Designing a minibinder against a DUF1684 protein

The target was a DUF1684 domain-containing protein from Hyphomicrobiales: MTAPDETHYLSALETWHSQRLAALTKDDGWLSVAGLEWLDPGVWRFGSAPDNDIVIAGIPARAGTIAQDAQGTVTVSLDPSAGGAIDGQALQEAQLSAGPEAPTRVTFGSMSFYLIERNGRKALRILDGNSRNRRTFSAIPRFPVDPSWRIVADWVVLETPRPFEVDSVIGIPSTIMVSHKAVFSRDGRSYELWPTHGTENAPMFVLRDGTSGRETYGASRFLVGEIQKDRIVLDFNKAINPPCAFTDFATCPLPPSENRLPLHIAAGEMLPLFQAEA

The starting binder had 63 residues: MSEREERLRREMDEQMQQMEEMGFLFNSRQFRQIERLFEDLVRRGEDFDDMIWDFIFEIARNS

The predicted pose of the binder on its target:
Amino acid sequence: MTAPDETHYLSALETWHSQRLAALTKDDGWLSVAGLEWLDPGVWRFGSAPDNDIVIAGIPARAGTIAQDAQGTVTVSLDPSAGGAIDGQALQEAQLSAGPEAPTRVTFGSMSFYLIERNGRKALRILDGNSRNRRTFSAIPRFPVDPSWRIVADWVVLETPRPFEVDSVIGIPSTIMVSHKAVFSRDGRSYELWPTHGTENAPMFVLRDGTSGRETYGASRFLVGEIQKDRIVLDFNKAINPPCAFTDFATCPLPPSENRLPLHIAAGEMLPLFQAEA
Amino acid sequence: MSEREERLRREMDEQMQQMEEMGFLFNSRQFRQIERLFEDLVRRGEDFDDMIWDFIFEIARNS
């Protein structure tokens, strides 16, 4: 890498980090996630009072009802006295959409929720703009950038796709079929990483290494590979913390045993810092 | 909804879920940008291509 190329590379990494921090710290980012409530068919009362079916701290004691019918249609009905809004308007009733279109957002002050759907199951993702983690978050330290941890690996197609049992960040188990693996050399030894997450065009590796539970988050780090024909770029300077490092309401996918590397990968994000409240 | 449209929606949903796992939850403005991308692809009769990832990634990174 030449000096001008290195300058561009370092600038791009800083931009990546800045954009990532902005996305985590915004009032509707992962630091603000304050709950995940699975929603079965039926009619459910919600509010902060403990006798609701769905208890959400920080909103009125009796805030309304949420109903899911047999076809999976979800409607919210707000208590008129609760002061809630639907998509920023003082509506009292609406059908909730789950995306990929813009989901309907229900708001009570700094608290909000919207419907998500994963593998045919529906849940409310609950956000608190004043969450403890958002208030106390200070930084994501990074190792110094080390260009030697930007590795161009072989992107090896398997003769037979291999099944892996995986979890999502919301705790839904599934079996995925992996068609490729990444193979690289370091200090004269060969290593592999298996892309158990992500998409076909942007495979993601869930991994542990010698830094895990020491300098870096203990459960895992995530790395998205950049495919280049029969090669894949594994830039460990872009390794990131999983969402579960920023909220109790995301689960940590565990790396398969194959992705537990006997390396000390001193690159990428380190353990996030939270300060104690005074 | 056609079979092609269902496939496109599934692919976009998968990429959006990946962006969430990478720490990029979408706000209302970003979701609306994704809605317009989906509608444009459907209207033009286009299928999935490599650029959908790039577009969704750029939308997610620009809070």

The site on the target included a helix bearing Trp16, Gln19 and Arg20, a loop spanning Pro100 to Arg105, another around Thr199, and strands carrying Arg118, Arg125, Met204 and Phe222. The binder had three helices, with a loop around its Phe24 joining the first two. All structures and binding changes here were computed, and none was measured. Each round mutated the binder's current lead, initially the starting design, and was compared with it.

Round 1 tried Phe31Lys in the second helix, where phenylalanine lay against the target's Pro100, Glu101, Ala102 and Pro103. The substitution sharply reduced predicted affinity. No reliable pose emerged, perhaps because a flexible, charged chain could not cover this proline-rich loop as a flat ring did.

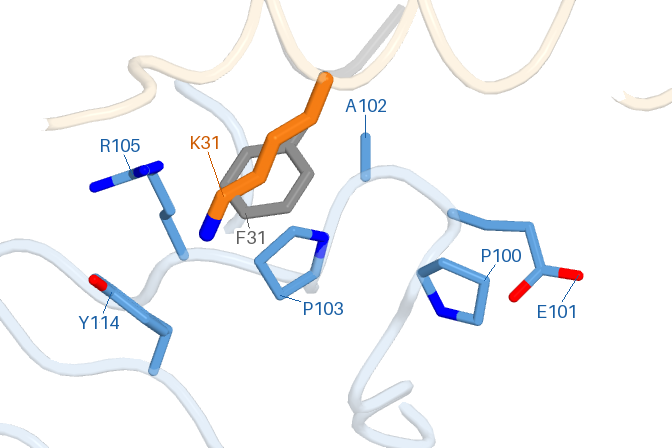
Phe31Lys on the earlier pose near target Pro100 to Pro103, with the old side chain gray, the new one orange and target residues blue. The close-ups each come from a single predicted structure, whose polar contacts are dashed; some don't hold up in repeat predictions, and the text doesn't count them.

Round 2 made Met22Arg in the first helix. Methionine touched the target's Val224 and Ile240, and a backbone hydrogen bond linked it to target Arg20. The mutation was likely a major setback. The binder could not be placed with confidence, plausibly because a charge now faced a greasy patch.

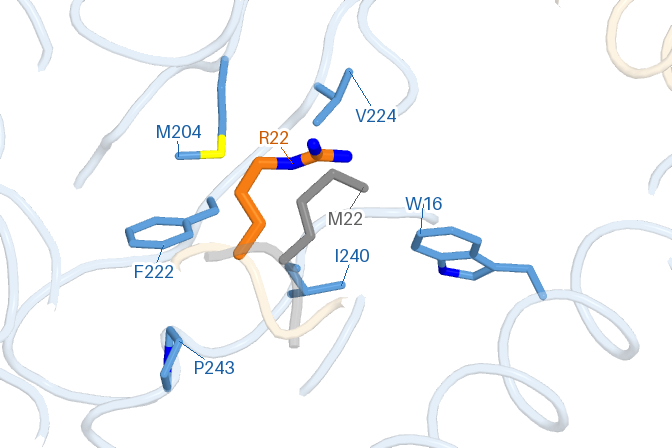
Met22Arg on the earlier pose near target Trp16, Val224 and Ile240.

Round 3 combined Glu20Asp/Gly23Met. Glu20 formed salt bridges with the target's Arg118 and Arg125, while Gly23, in the loop, grazed target Leu24, Trp30 and their neighbors. The modelled interface became weaker, and the pose was uncertain. Aspartate may have been too short for the arginines, or methionine too bulky for the turn, but neither was tested alone.

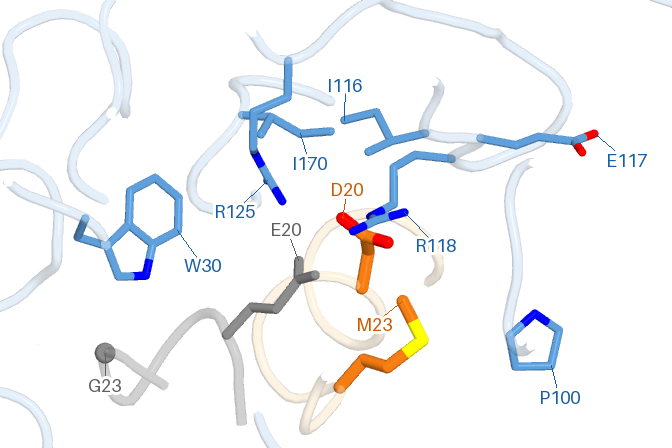
Glu20Asp/Gly23Met on the earlier pose near target Trp30, Arg118 and Arg125.

Round 4 introduced Arg61Leu in the third helix, where arginine rested on the target's Trp16 and Gln19 and hydrogen-bonded to the latter. This greatly strengthened predicted binding, and the variant became the current lead. Leucine kept only the packing on Gln19, which binder Phe24 now touched too. Elsewhere, the first helix lost contacts with target Pro100 and Glu101. A compact nonpolar residue may have settled better against the target helix, though the contacts hardly explained so large a gain.

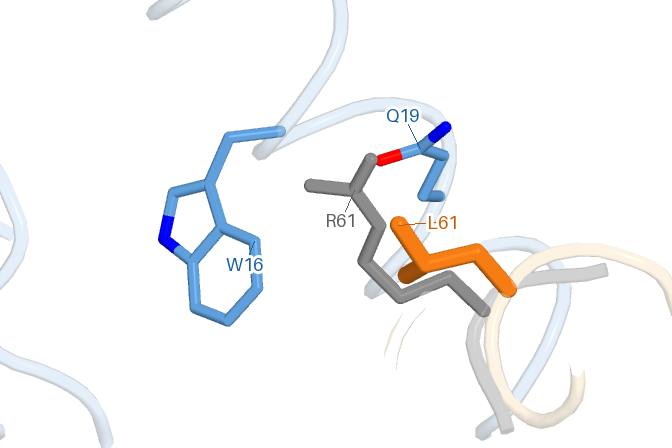
Arg61Leu beside target Trp16 and Gln19.

Round 5 tested Asn27Gln at a loop residue that only brushed the target's Lys26, Asp28 and Arg105. Afterward, the binder was expected to bind far more weakly, and it had no dependable pose. Such faint contacts did not account for this, but asparagine often caps the start of a helix, a job glutamine does poorly.

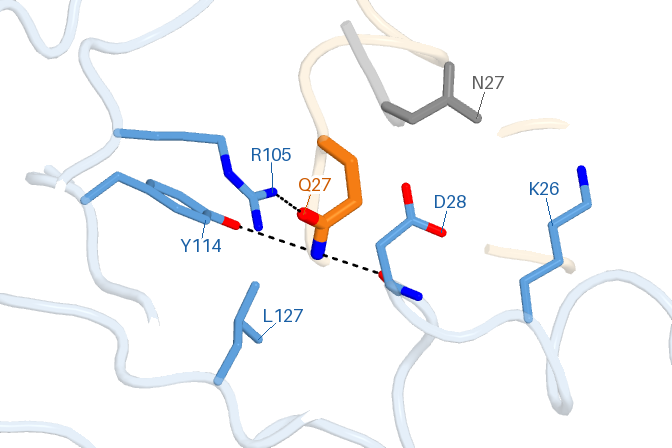
Asn27Gln near target Lys26, Asp28 and Arg105.

Round 6 paired Gln18Ile/Phe26His. Gln18, in the first helix, lay on the target's Gly198 and hydrogen-bonded to Thr199 and the Ala202 backbone. Phe26, in the loop, had a backbone hydrogen bond with target Arg105. The pair greatly lowered predicted affinity and left the pose unresolved. Isoleucine could not supply glutamine's side-chain hydrogen bonds, although histidine may have shared the blame.

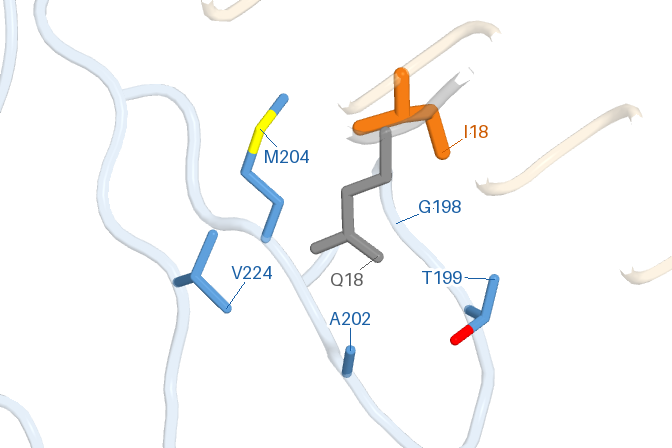
Gln18Ile, from the Gln18Ile/Phe26His pair, near target Gly198, Thr199 and Ala202.

Round 7 made Phe57Ile in the third helix, where the ring leaned on the target's Trp16. The prediction marked this as a setback. Isoleucine kept no lasting contact with the target, probably lacking the reach and flat face to meet the tryptophan.

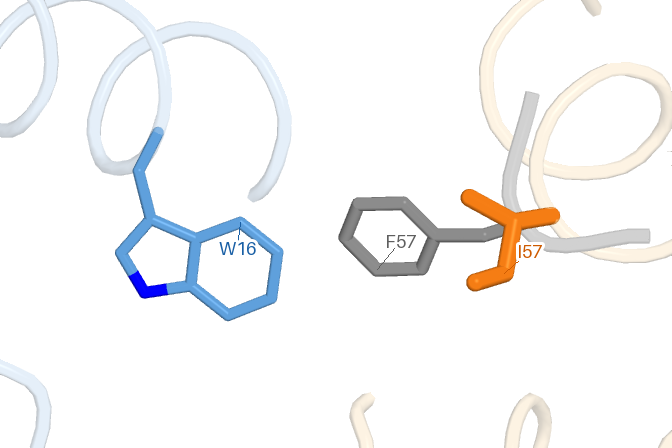
Phe57Ile beside target Trp16.

Round 8 tried Gln18Ala alone, at the glutamine that bonded to the target's Thr199 and Ala202. The computed interface became weaker. Alanine still touched Gly198 but made no hydrogen bonds, suggesting that the amide helped hold this target loop.

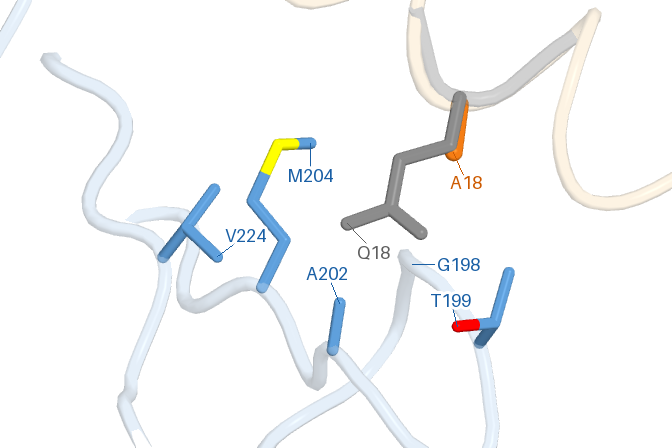
Gln18Ala near target Gly198, Thr199 and Ala202.

Round 9 brought Glu21Gln to the first helix, where glutamate lay against the target's Met204. It severely weakened predicted binding. Glutamine shifted to target Phe222 and Pro253, and binder Gln18 lost its hydrogen bond to the Thr199 side chain. These modest changes left the size of the drop unexplained.

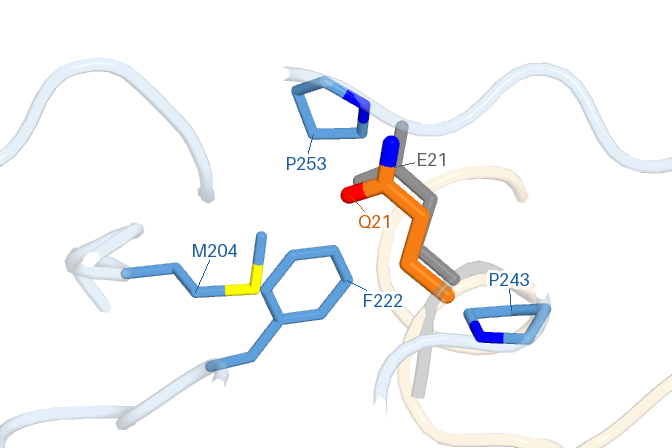
Glu21Gln among target Met204, Phe222 and Pro253.

Round 10 tested Phe24His in the loop. Phenylalanine nestled against Trp16, Gln19, Arg20 and Ala23 of the target helix. With histidine, the binder was predicted to bind much more weakly. No trustworthy pose remained, so a smaller, more polar ring was apparently a poor substitute.

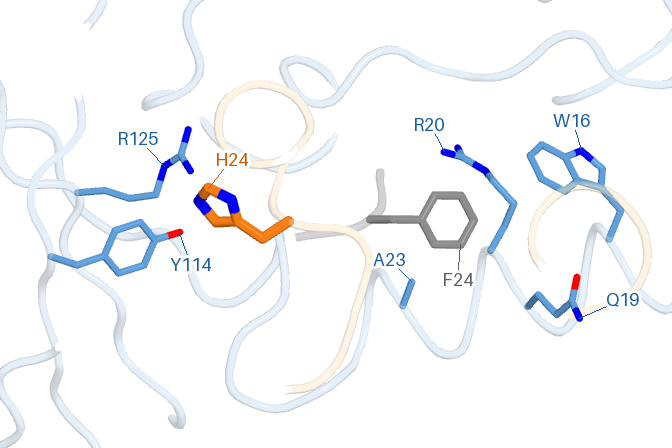
Phe24His on the earlier pose near target Trp16, Gln19, Arg20 and Ala23.

Round 11 joined Glu21Tyr/Glu35Tyr. Glu21 touched the target's Met204, while Glu35, in the second helix, scarcely reached target Glu101. The substitutions enhanced predicted affinity, and both entered the current lead. Tyr21 spanned Met204, Phe222 and Pro253, and Tyr35 covered Pro100 and Glu101. Binder Phe24 lost touch with target Arg20, and Gln18 lost the same bond as in round 9, so that loss alone probably had not caused the earlier drop. The rings plausibly buried more nonpolar surface, but their contributions could not be separated.

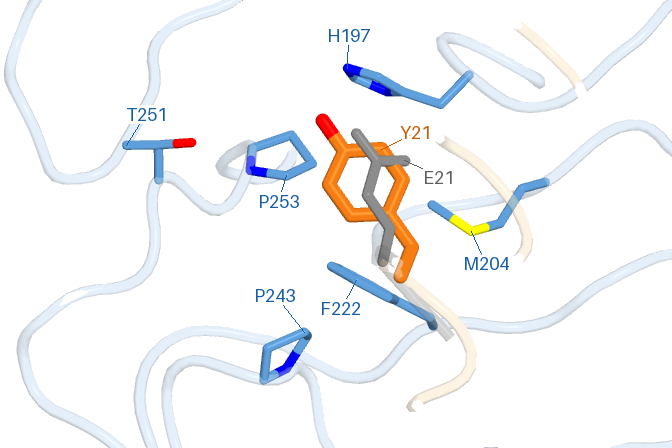
Glu21Tyr, from the Glu21Tyr/Glu35Tyr pair, among target Met204, Phe222 and Pro253.

Round 12 made Asp50Arg in the third helix, where aspartate hydrogen-bonded to the target's Asn201. This was likely an improvement, and the variant took over as the current lead. Arginine lay along Asn201 and bonded to its backbone. Binder Gln18 regained its bond to Thr199, and binder Trp53 now packed against and hydrogen-bonded to that threonine. The longer side chain may have helped seat this whole target loop.

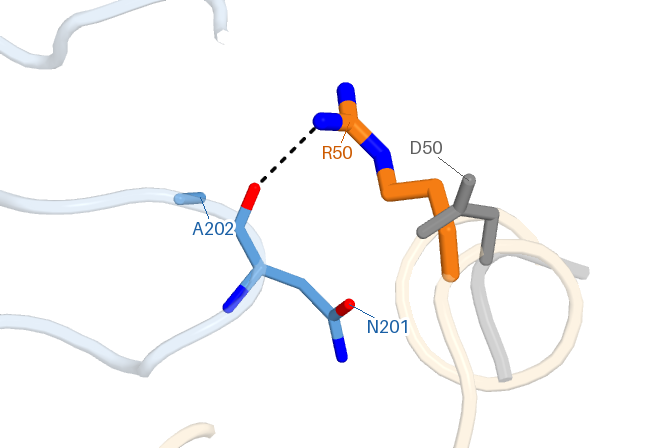
Asp50Arg beside target Asn201 and Ala202.

Round 13 combined Gln18Ala/Met22Phe. Gln18 bonded to the target's Thr199 loop, and Met22 sat among target Trp16, Val224 and Ile240. The modelled interface became far weaker. Ala18 made no steady contact, and Phe22 left Val224 and Ile240 for Gln19 and Arg20, while still touching Trp16. Binder Leu25 reached target Arg125, but Phe24 lost Trp16 and Arg50 lost Asn201. Gln18Ala alone had cost less in an earlier lead, hinting that the rigid ring also fitted poorly.

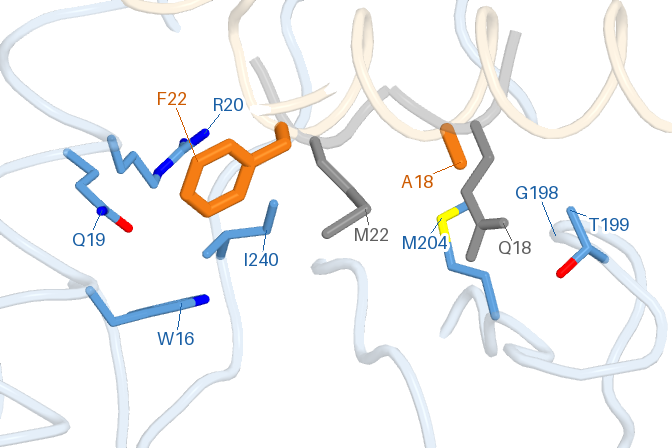
Gln18Ala/Met22Phe near target Trp16, Arg20, Thr199 and Ile240.

Round 14 tried Tyr35Leu, replacing the ring that covered the target's Pro100 and Glu101. Predicted binding fell steeply. Leucine touched the same residues, so the contacts gave no explanation. Tyrosine's broad face may simply have suited the proline better.

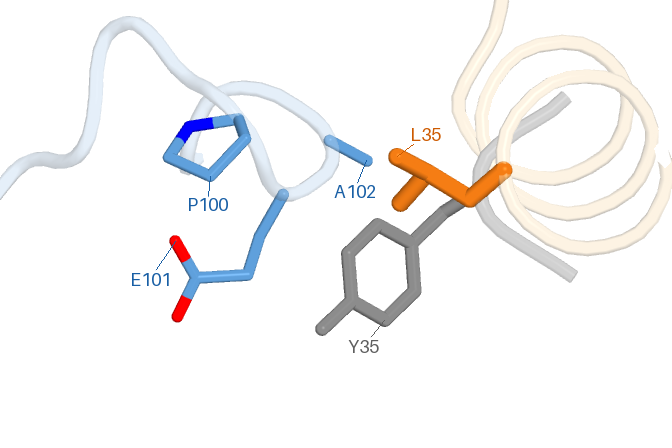
Tyr35Leu near target Pro100, Glu101 and Ala102.

Round 15 tested Phe24Thr, at a ring that by then rested on the target's Trp16 and Ala23. The binder was expected to bind far more weakly, and its placement became uncertain. As with histidine, the likely cause was the loss of a large hydrophobic side chain.

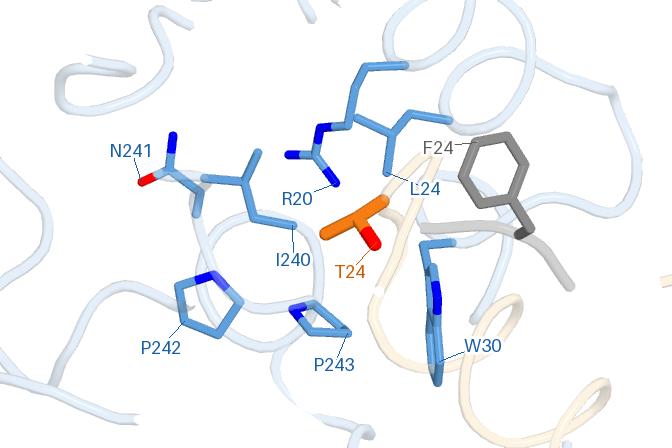
Phe24Thr on the earlier pose near target Arg20, Leu24 and Trp30.

Round 16 made Gln15Thr in the first helix, at a residue that only skimmed the target's Thr199. The substitution was essentially neutral for predicted affinity and was not kept. Threonine made equally slight contact, consistent with a position at the rim.

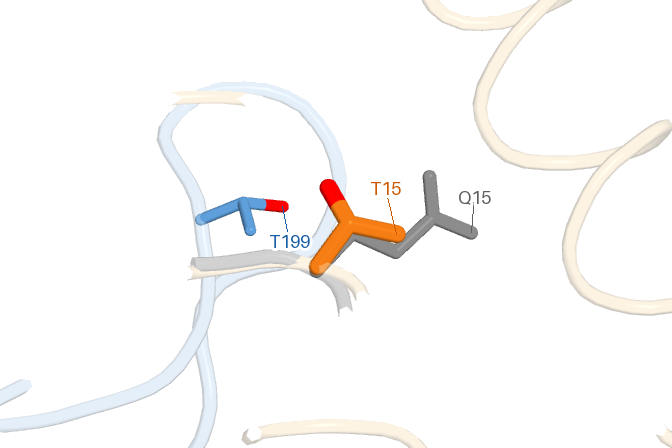
Gln15Thr beside target Thr199.

The best design was the lead from round 12, carrying Glu21Tyr/Glu35Tyr/Asp50Arg/Arg61Leu. It had a confidently modelled interface and was predicted to bind far better than the start.

Its sequence was: MSEREERLRREMDEQMQQMEYMGFLFNSRQFRQIYRLFEDLVRRGEDFDRMIWDFIFEIALNS

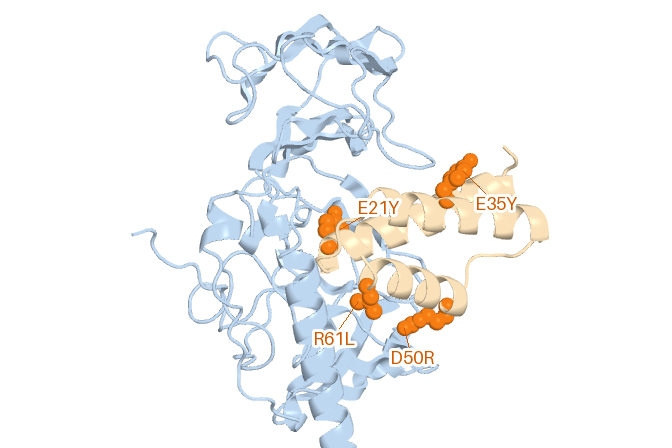
The final complex, with the target pale blue, the binder pale orange and side chains that differ from the start as orange spheres.

For this target, the predictions favored nonpolar side chains of the right shape at most key binder positions. Phe24, Phe57 and Leu61 lined the target's Trp16 helix, and flexible Met22 reached Val224 and Ile240. Phe31 and Tyr35 covered the Pro100 to Pro103 loop, while Tyr21, favored only in combination with Tyr35, met Met204, Phe222 and Pro253.

Polar partners were preferred elsewhere. Binder Gln18, Arg50 and Trp53 hydrogen-bonded to the target's Thr199 loop, and Glu20 paired with Arg118 and Arg125, though its importance was never isolated. The predictions argued against positive charge at binder positions 22 and 31, smaller or more polar replacements for the interface rings, and removal of the amide at 18. Even the conservative Asn27Gln and Glu21Gln were strongly disfavored, whereas position 15 tolerated threonine.